Fitting a helical minibinder to a DUF393 protein

An oily protein surface bordered by positive charges poses a chemical problem: a binder has to cover the hydrocarbon without stranding charged groups away from water. The target here, a DUF393 domain-containing protein from Nosocomiicoccus, offered such a site, with aromatic and aliphatic side chains lying among lysines and arginine.

The target sequence: MKKVLVYDGECQLCNRFVNFAVKMNKNNDLYVTDFNSQWIKDLTFQVNSNHVSYISKHKVYEKSDAVLHYLVDANDYFKPLLVTKLIPRKLRNSLYDYVAKNRHKYNKKCTVKSVKFYQMYLK

The starting design, a minibinder of 69 residues: MIEAMEDFLDILNDIDNMIRKEREEQAKKGTKKAKKMVKHYETSLSVKNVIKTTFKMMFAYFVLKALHN

Structure prediction before any mutation:
């Protein structure tokens, strides 16, 4: 029943995205966790720590698909973003892979986590 | 909502700057490998621009709708 985005909690860029997604979220079934959480350690299957994953029911979305589908599930305002699936997955993931590979070069400090974030966070 | 959407546009702009910086550094080298990397970064910028334009159109639509309520 829970739909979970798994991200790198040590990544400032990733934290900014998660803060944005939490602010926009209107879906009570959506949660977030990071790769160091006990929730991830208790999973019966492995999740790739090299990129963002979105676990939705029995599907695991990866990379750009995880970002896109999580946002669309979080808020209907994001449904027009589905047109970006017209961009071949290879190209979308090429951009994602560059960003993911260089995510630690991102200097901006993450903002303070909201109460809503802690309500959505799986320890 | 408007603040959150502006924050996301800022993230996309930051990613754009990161890619452009790397493209500029490779363009200075002038090697065959560096020229190939420059084209890769240009493709990545094009993909990012399509995503940003789509988000901007969504943002403009929602702002206009809110003004008419």
């Amino acid at each position: 029943m829970k739909k979970v985005l798994v991200y790198d909690g040590e990544c400032q860029l990733c934290n900014r995205f998660v803060n944005f997604a939490v602010k926009m979220n209107k879906n009570n079934d959506l949660y977030v966790t990071d790769f160091n959480s006990q929730w991830i350690k208790d999973l019966t299957f492995q999740v790739n720590s090299n990129h963002v994953s979105y676990i939705s029911k029995h599907k695991v979305y990866e990379k750009s698909d995880a970002v896109l589908h999580y946002l669309v599930d979080a808020n209907d305002y994001f449904k027009p973003l589905l047109v970006t699936k017209l961009i071949p997955r290879k190209l979308r993931n090429s951009l994602y892979d560059y960003v993911a590979k260089n995510r630690h070069k991102y200097n901006k400090k993450c903002t303070v986590k909201s109460v809503k974030f802690y309500q959505m966070y799986l320890k | 909502m408007i603040e959150a959407m502006e924050d996301f546009l800022d993230i996309l702009n930051d990613i754009d700057n990161m890619i452009r910086k790397e493209r500029e550094e490779q363009a200075k080298k002038g090697t065959k490998k560096a020229k190939k990397m420059v084209k890769h970064y240009e493709t990545s910028l094009s993909v990012k621009n399509v995503i940003k334009t789509t988000f901007k159109m969504m943002f403009a639509y929602f702002v206009l709708k809110a003004l008419h309520n």

The binder met the target with two helices. Each round made one or two substitutions in the running best binder and compared the variant with it. All structures and binding effects described here, however plausible, were computed and not measured.

Round 1 tried Met1Trp + Val50Asp, which on this prediction would make binding weaker. Binder Met1, in a loop, had touched target Met24 and Tyr77, while Val50 on the binder's second helix had rested against target Ile87. The variant could not be placed reliably. A carboxylate beside isoleucine was a plausible cost, but the bulky tryptophan may also have mattered.

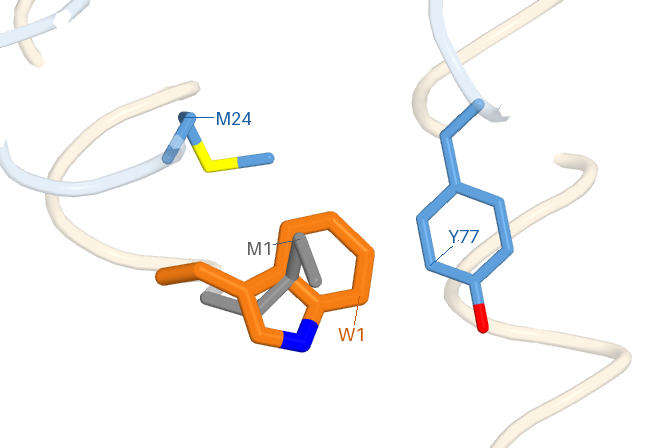
Met1Trp beside target Met24 and Tyr77, with the old side chain gray, the new one orange and target residues blue. Only one of the repeated predictions is pictured each time, with dashes for its possible hydrogen bonds; only those that persist from model to model count as bonds in the text.

In round 2, the Phe8Met + Glu22Asp variant's predicted affinity rose above that of the start. On the first helix, flexible methionine kept phenylalanine's contacts with target Phe17 and Phe20. The shorter aspartate gave up a salt bridge to target Lys105 and formed a hydrogen bond to target Tyr98. Elsewhere, binder Met5 reached target Phe20 and Tyr77, and binder Asp10 paired with target Arg16. The helix may have seated better, though neither substitution could be credited alone. Both were carried forward.

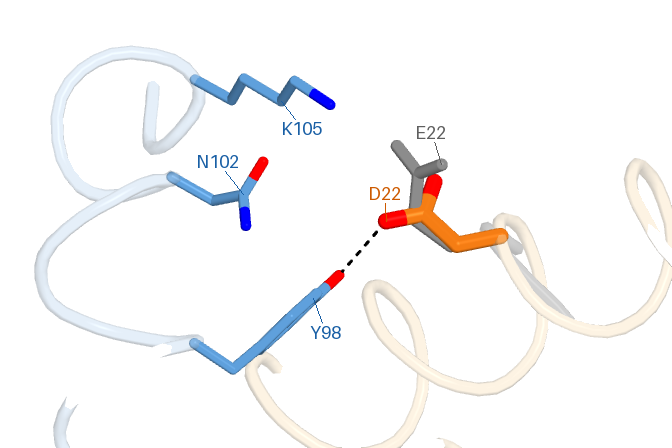
Glu22Asp with target Tyr98, Asn102 and Lys105.

Following Phe62Val in round 3, the target was expected to be bound about as well as by the running best. Valine on the second helix still touched target Tyr77, which gained contact with binder Tyr61 but lost it with binder Met5 and Met58. These shifts may have cancelled. As with every tie, the running best stayed.

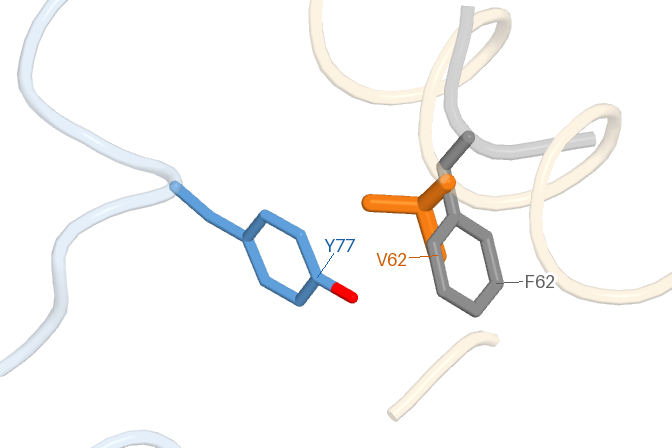
Phe62Val with target Tyr77.

Against the target, round 4's Thr54Ile form was predicted to perform on a par with the running best. This second-helix position kept its contact with target Leu81 and added target Val83, but the extra hydrocarbon brought no evident benefit.

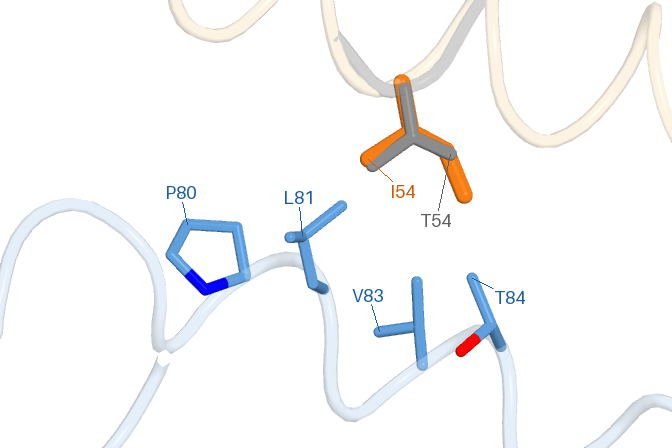
Thr54Ile with target Pro80, Leu81, Val83 and Thr84.

Round 5 tried Met18Ile + Ser44Phe, which by prediction would leave binding about the same. Isoleucine on the first helix lost a backbone hydrogen bond to target Tyr98 while reaching target Lys105 and Tyr106. On the second helix, serine had only grazed target Ser94 and Leu95, whereas phenylalanine covered them and Tyr98. Binder Asp10 lost its salt bridges, so gains may have offset losses. Neither substitution was kept.

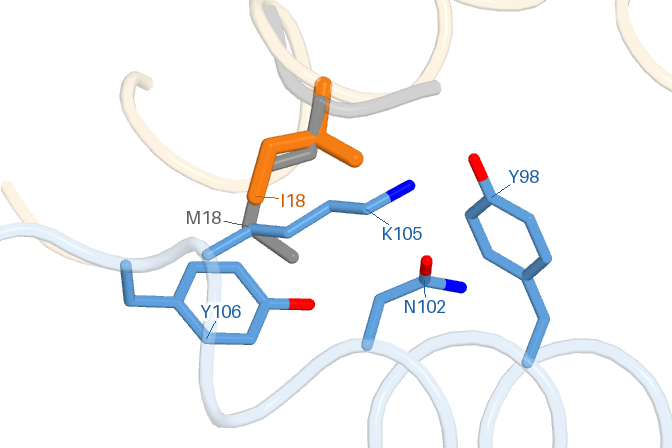
Met18Ile with target Tyr98, Asn102, Lys105 and Tyr106.

In round 6, the Ile11Trp variant's computed affinity sank below the running best. Isoleucine on the first helix had leaned on target Arg16. Tryptophan also reached target Leu13 and Phe17 and hydrogen-bonded to the Leu13 backbone, but binder Phe55 lost touch with target Phe78 and Leu81. Accommodating the large ring perhaps disturbed the fit elsewhere.

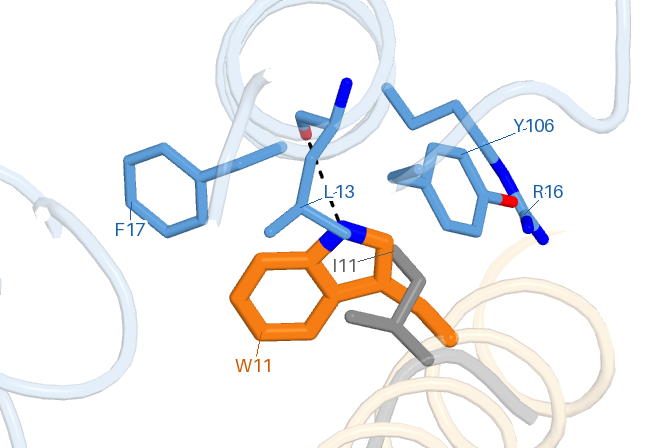
Ile11Trp with target Leu13, Arg16, Phe17 and Tyr106.

Following Phe55Lys in round 7, the target was expected to be bound far worse than by the running best. The second-helix phenylalanine had nestled against target Phe78 and Leu81, and no dependable arrangement emerged for the lysine variant. Replacing a ring with a charge in such oily surroundings was the likely cause.

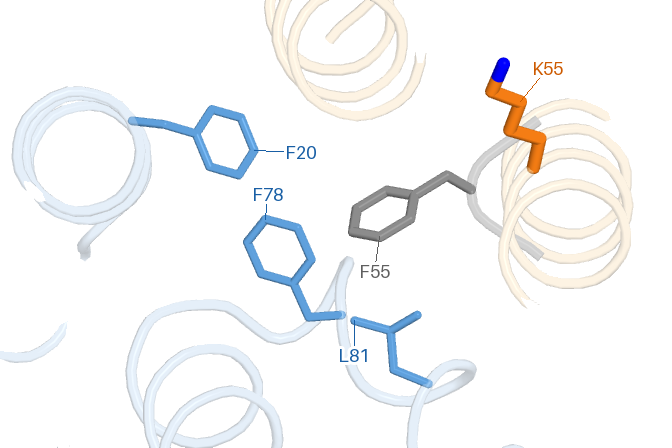
Phe55Lys with target Phe20, Phe78 and Leu81.

Round 8's Phe62Leu form was predicted to perform better against the target than the running best, and replaced it. Leucine touched target Tyr77 as phenylalanine had, while binder Phe55 lost contact with target Phe78. The contacts did not explain why leucine helped where valine had only tied.

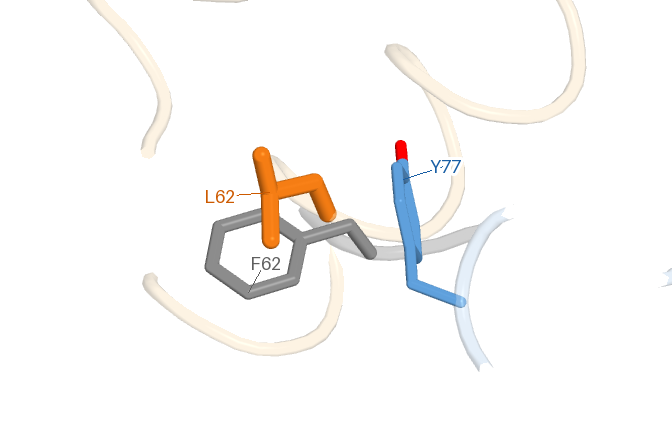
Phe62Leu with target Tyr77.

Round 9 tried Ile19Thr + Asp22Asn, which on this prediction would make binding much weaker. Both first-helix positions had touched target Tyr98. Threonine still did, with less hydrocarbon to offer, but asparagine left the ring to hydrogen-bond with target Asn102 and Lys105. Binder Met18 also lost its backbone hydrogen bond to that tyrosine, suggesting that the pair loosened the hold around it.

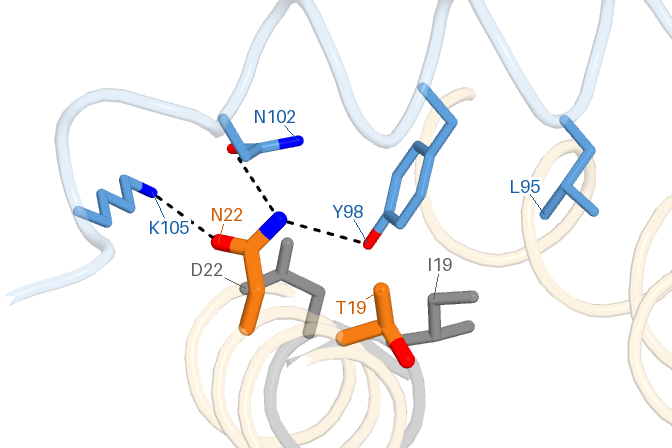
Ile19Thr + Asp22Asn with target Leu95, Tyr98, Asn102 and Lys105.

In round 10, the Ile19Trp variant's predicted affinity fell far below the running best. Tryptophan kept the contact with target Tyr98 and added target Leu95, while binder Thr54 parted from target Leu81. The rigid ring may have been too bulky for a space that suited isoleucine.

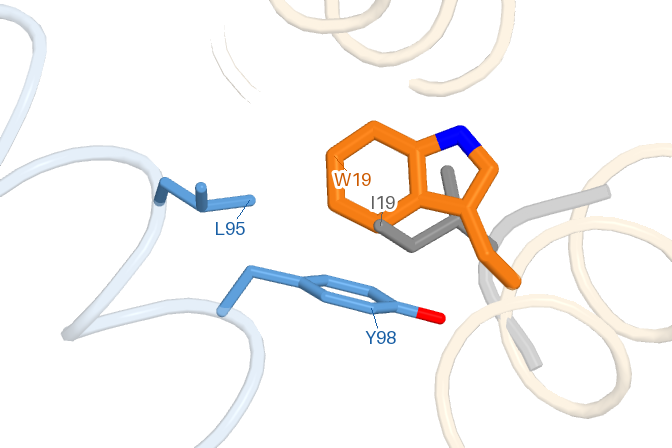
Ile19Trp with target Leu95 and Tyr98.

After Met8Trp in round 11, modelled binding was far worse than for the running best. Methionine at this stage touched target Phe20, and tryptophan reached target Phe17 too. However, binder Asp10 and Asp14 lost their salt bridges to target Arg16. A side chain larger than either phenylalanine or methionine may have nudged the first helix away from that charged partner.

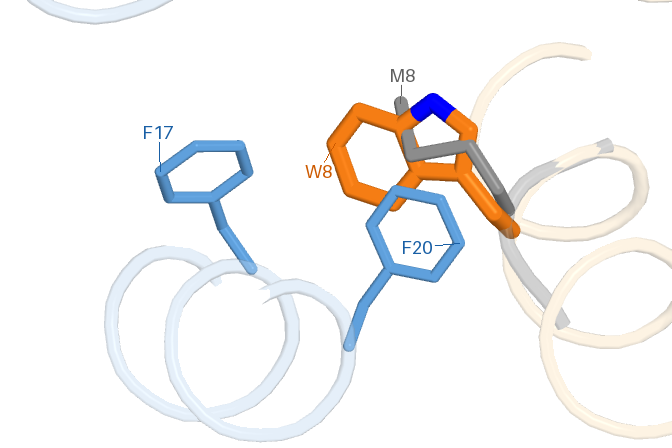
Met8Trp with target Phe17 and Phe20.

Against the target, round 12's Val47Ala form was predicted to perform far worse than the running best. Valine on the second helix had sat among target Ile87, Leu91 and Leu95, of which alanine reached only Leu91. Trimming the branches probably left a gap in this hydrophobic cluster.

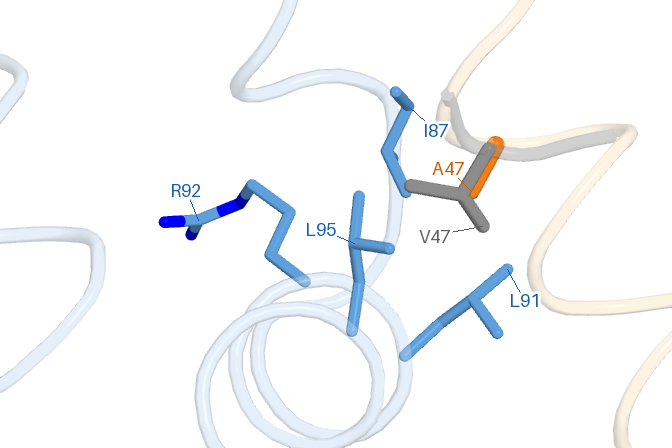
Val47Ala with target Ile87, Leu91, Arg92 and Leu95.

Round 13 tried Lys48Leu, which on this prediction would make binding stronger. Both side chains reached target Leu95 from the second helix, and binder Met8 regained contact with target Phe17. Leucine presumably offered a hydrocarbon partner without bringing a charge to the oily surface. It joined the running best.

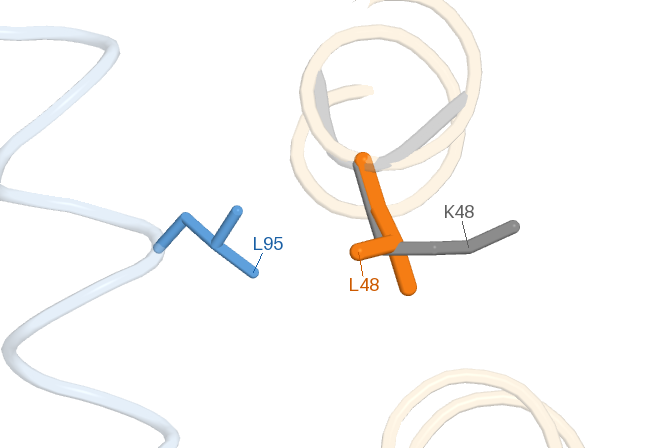
Lys48Leu with target Leu95.

In round 14, the Met1Gln variant's computed affinity stayed roughly level with the running best. Glutamine kept the contact with target Met24 but lost target Tyr77, and binder Asp7 gained a salt bridge to target Arg16. The chain's tip apparently tolerated a polar residue.

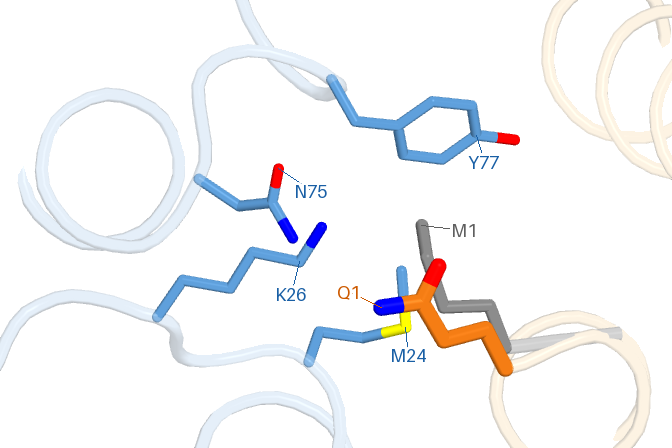
Met1Gln with target Met24, Lys26, Asn75 and Tyr77.

Following Ile11Tyr in round 15, the target was expected to be bound worse than by the running best. Like tryptophan, tyrosine stayed against target Arg16 and added a hydrogen bond to the backbone of target Leu13. Meanwhile binder Asp7 lost its salt bridge to target Lys23, and binder Met8 left target Phe17. Again, an aromatic ring here seemed to gain local contacts at the expense of others.

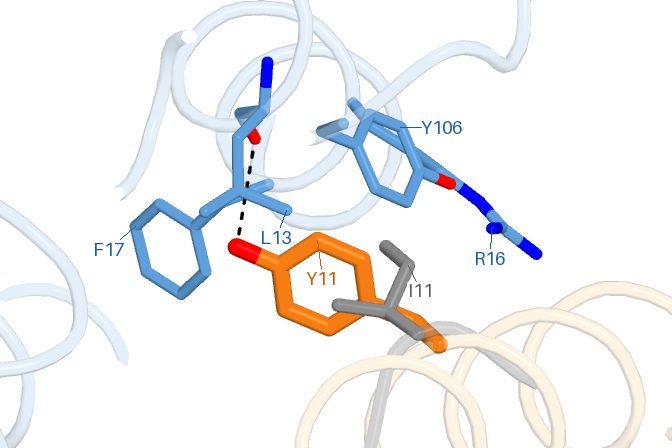
Ile11Tyr with target Leu13, Arg16, Phe17 and Tyr106.

Round 16's Asp22Thr form was predicted to perform on a par with the running best. Threonine preserved the contact and hydrogen bond with target Tyr98 but lacked the salt bridge that aspartate by then made to target Lys105. The hydrogen bond may have mattered more than the charge, although a new one between binder His40 and target Ser94 could have compensated.

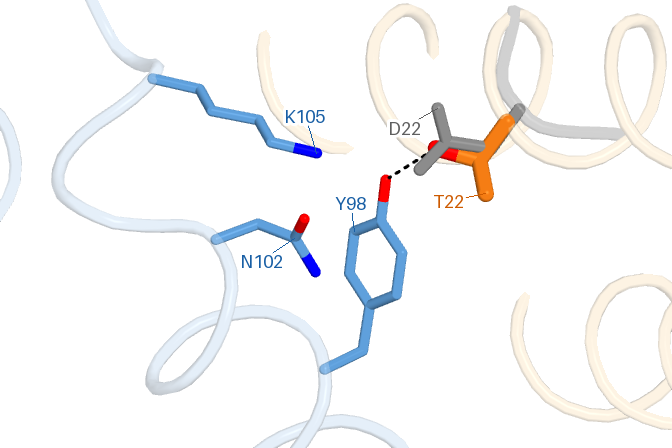
Asp22Thr with target Tyr98, Asn102 and Lys105.

Round 17 tried Met18Gln + Tyr41Val, which by prediction would weaken binding. Glutamine exchanged methionine's contacts with target Tyr98 and Asn102 for target Lys105 and Tyr106, while the smaller valine on the second helix still touched Tyr98. Binder Asp10 lost its salt bridges, and binder Asp14 its hydrogen bond to target Tyr106. Either substitution could have unsettled this polar network.

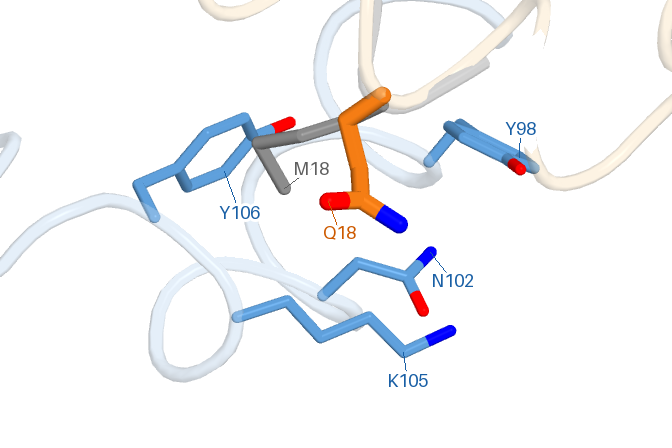
Met18Gln with target Tyr98, Asn102, Lys105 and Tyr106.

In round 18, the Val50Ile variant's predicted affinity stayed about level with the running best. Both side chains lay against target Ile87, and the added carbon found no new partner.

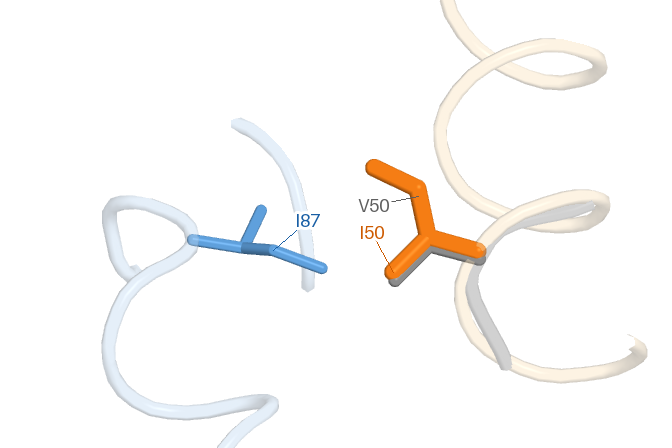
Val50Ile with target Ile87.

Following Ser44Leu in round 19, the target was expected to be bound better than by the running best. Where serine had only brushed the surface, leucine settled against target Ser94, Leu95 and Tyr98. Filling that space apparently outweighed the loss of binder Asp22's salt bridge to target Lys105, and the substitution was kept. Phenylalanine had reached the same residues in round 5, but its own effect could not be separated from Met18Ile.

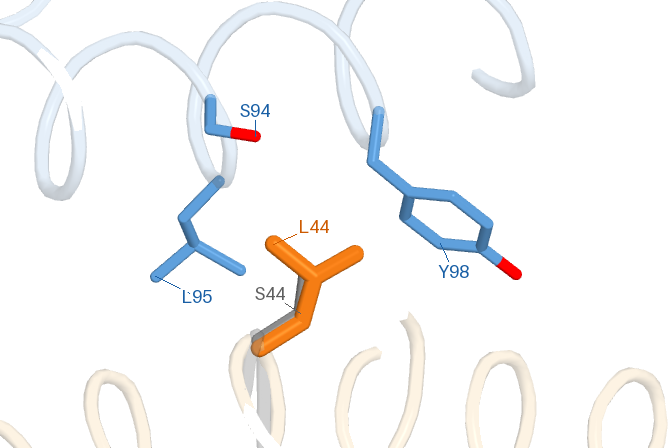
Ser44Leu with target Ser94, Leu95 and Tyr98.

The best design of the series carried Phe8Met + Glu22Asp + Ser44Leu + Lys48Leu + Phe62Leu. It ranked far above the start in predicted binding, with a confidently modelled interface.

Its sequence: MIEAMEDMLDILNDIDNMIRKDREEQAKKGTKKAKKMVKHYETLLSVLNVIKTTFKMMFAYLVLKALHN

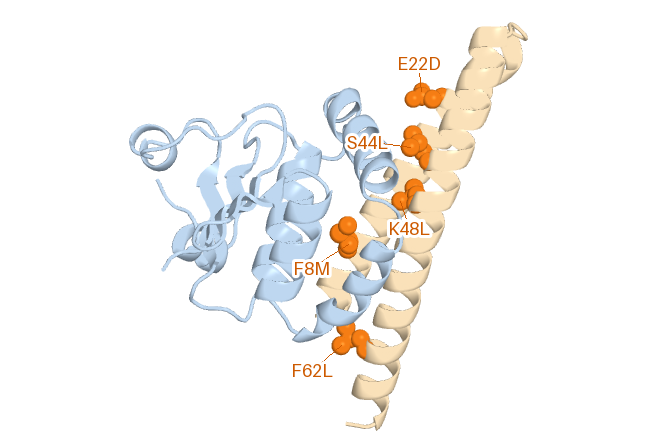
The whole final complex, with the target pale blue, the binder pale orange and side chains that differ from the start as orange spheres.

For this target, the predictions favored a hydrophobic face on the binder's second helix: Leu44, Val47 and Leu48 around target Leu95, valine or isoleucine at binder position 50 against target Ile87, and binder Phe55, Met58 and Leu62 along the target's Tyr77 to Leu81 stretch. On the first helix they favored moderately sized nonpolar side chains, with binder Met8 against target Phe17 and Phe20, binder Ile11 beside target Arg16, and binder Met18 and Ile19 at target Tyr98. A short hydrogen-bonding residue at binder position 22, aspartate or threonine, also suited that tyrosine. Binder Asp7, Asp10 and Asp14 were never substituted, but their salt bridges to the target's basic residues were often disrupted in lower-ranked variants.

The predictions disfavored lysine at binder positions 48 and 55, shrinking position 47 to alanine, tryptophan at 8 or 19, and tryptophan or tyrosine at 11. Matching each side chain to the available space appeared to count for more than touching extra target residues.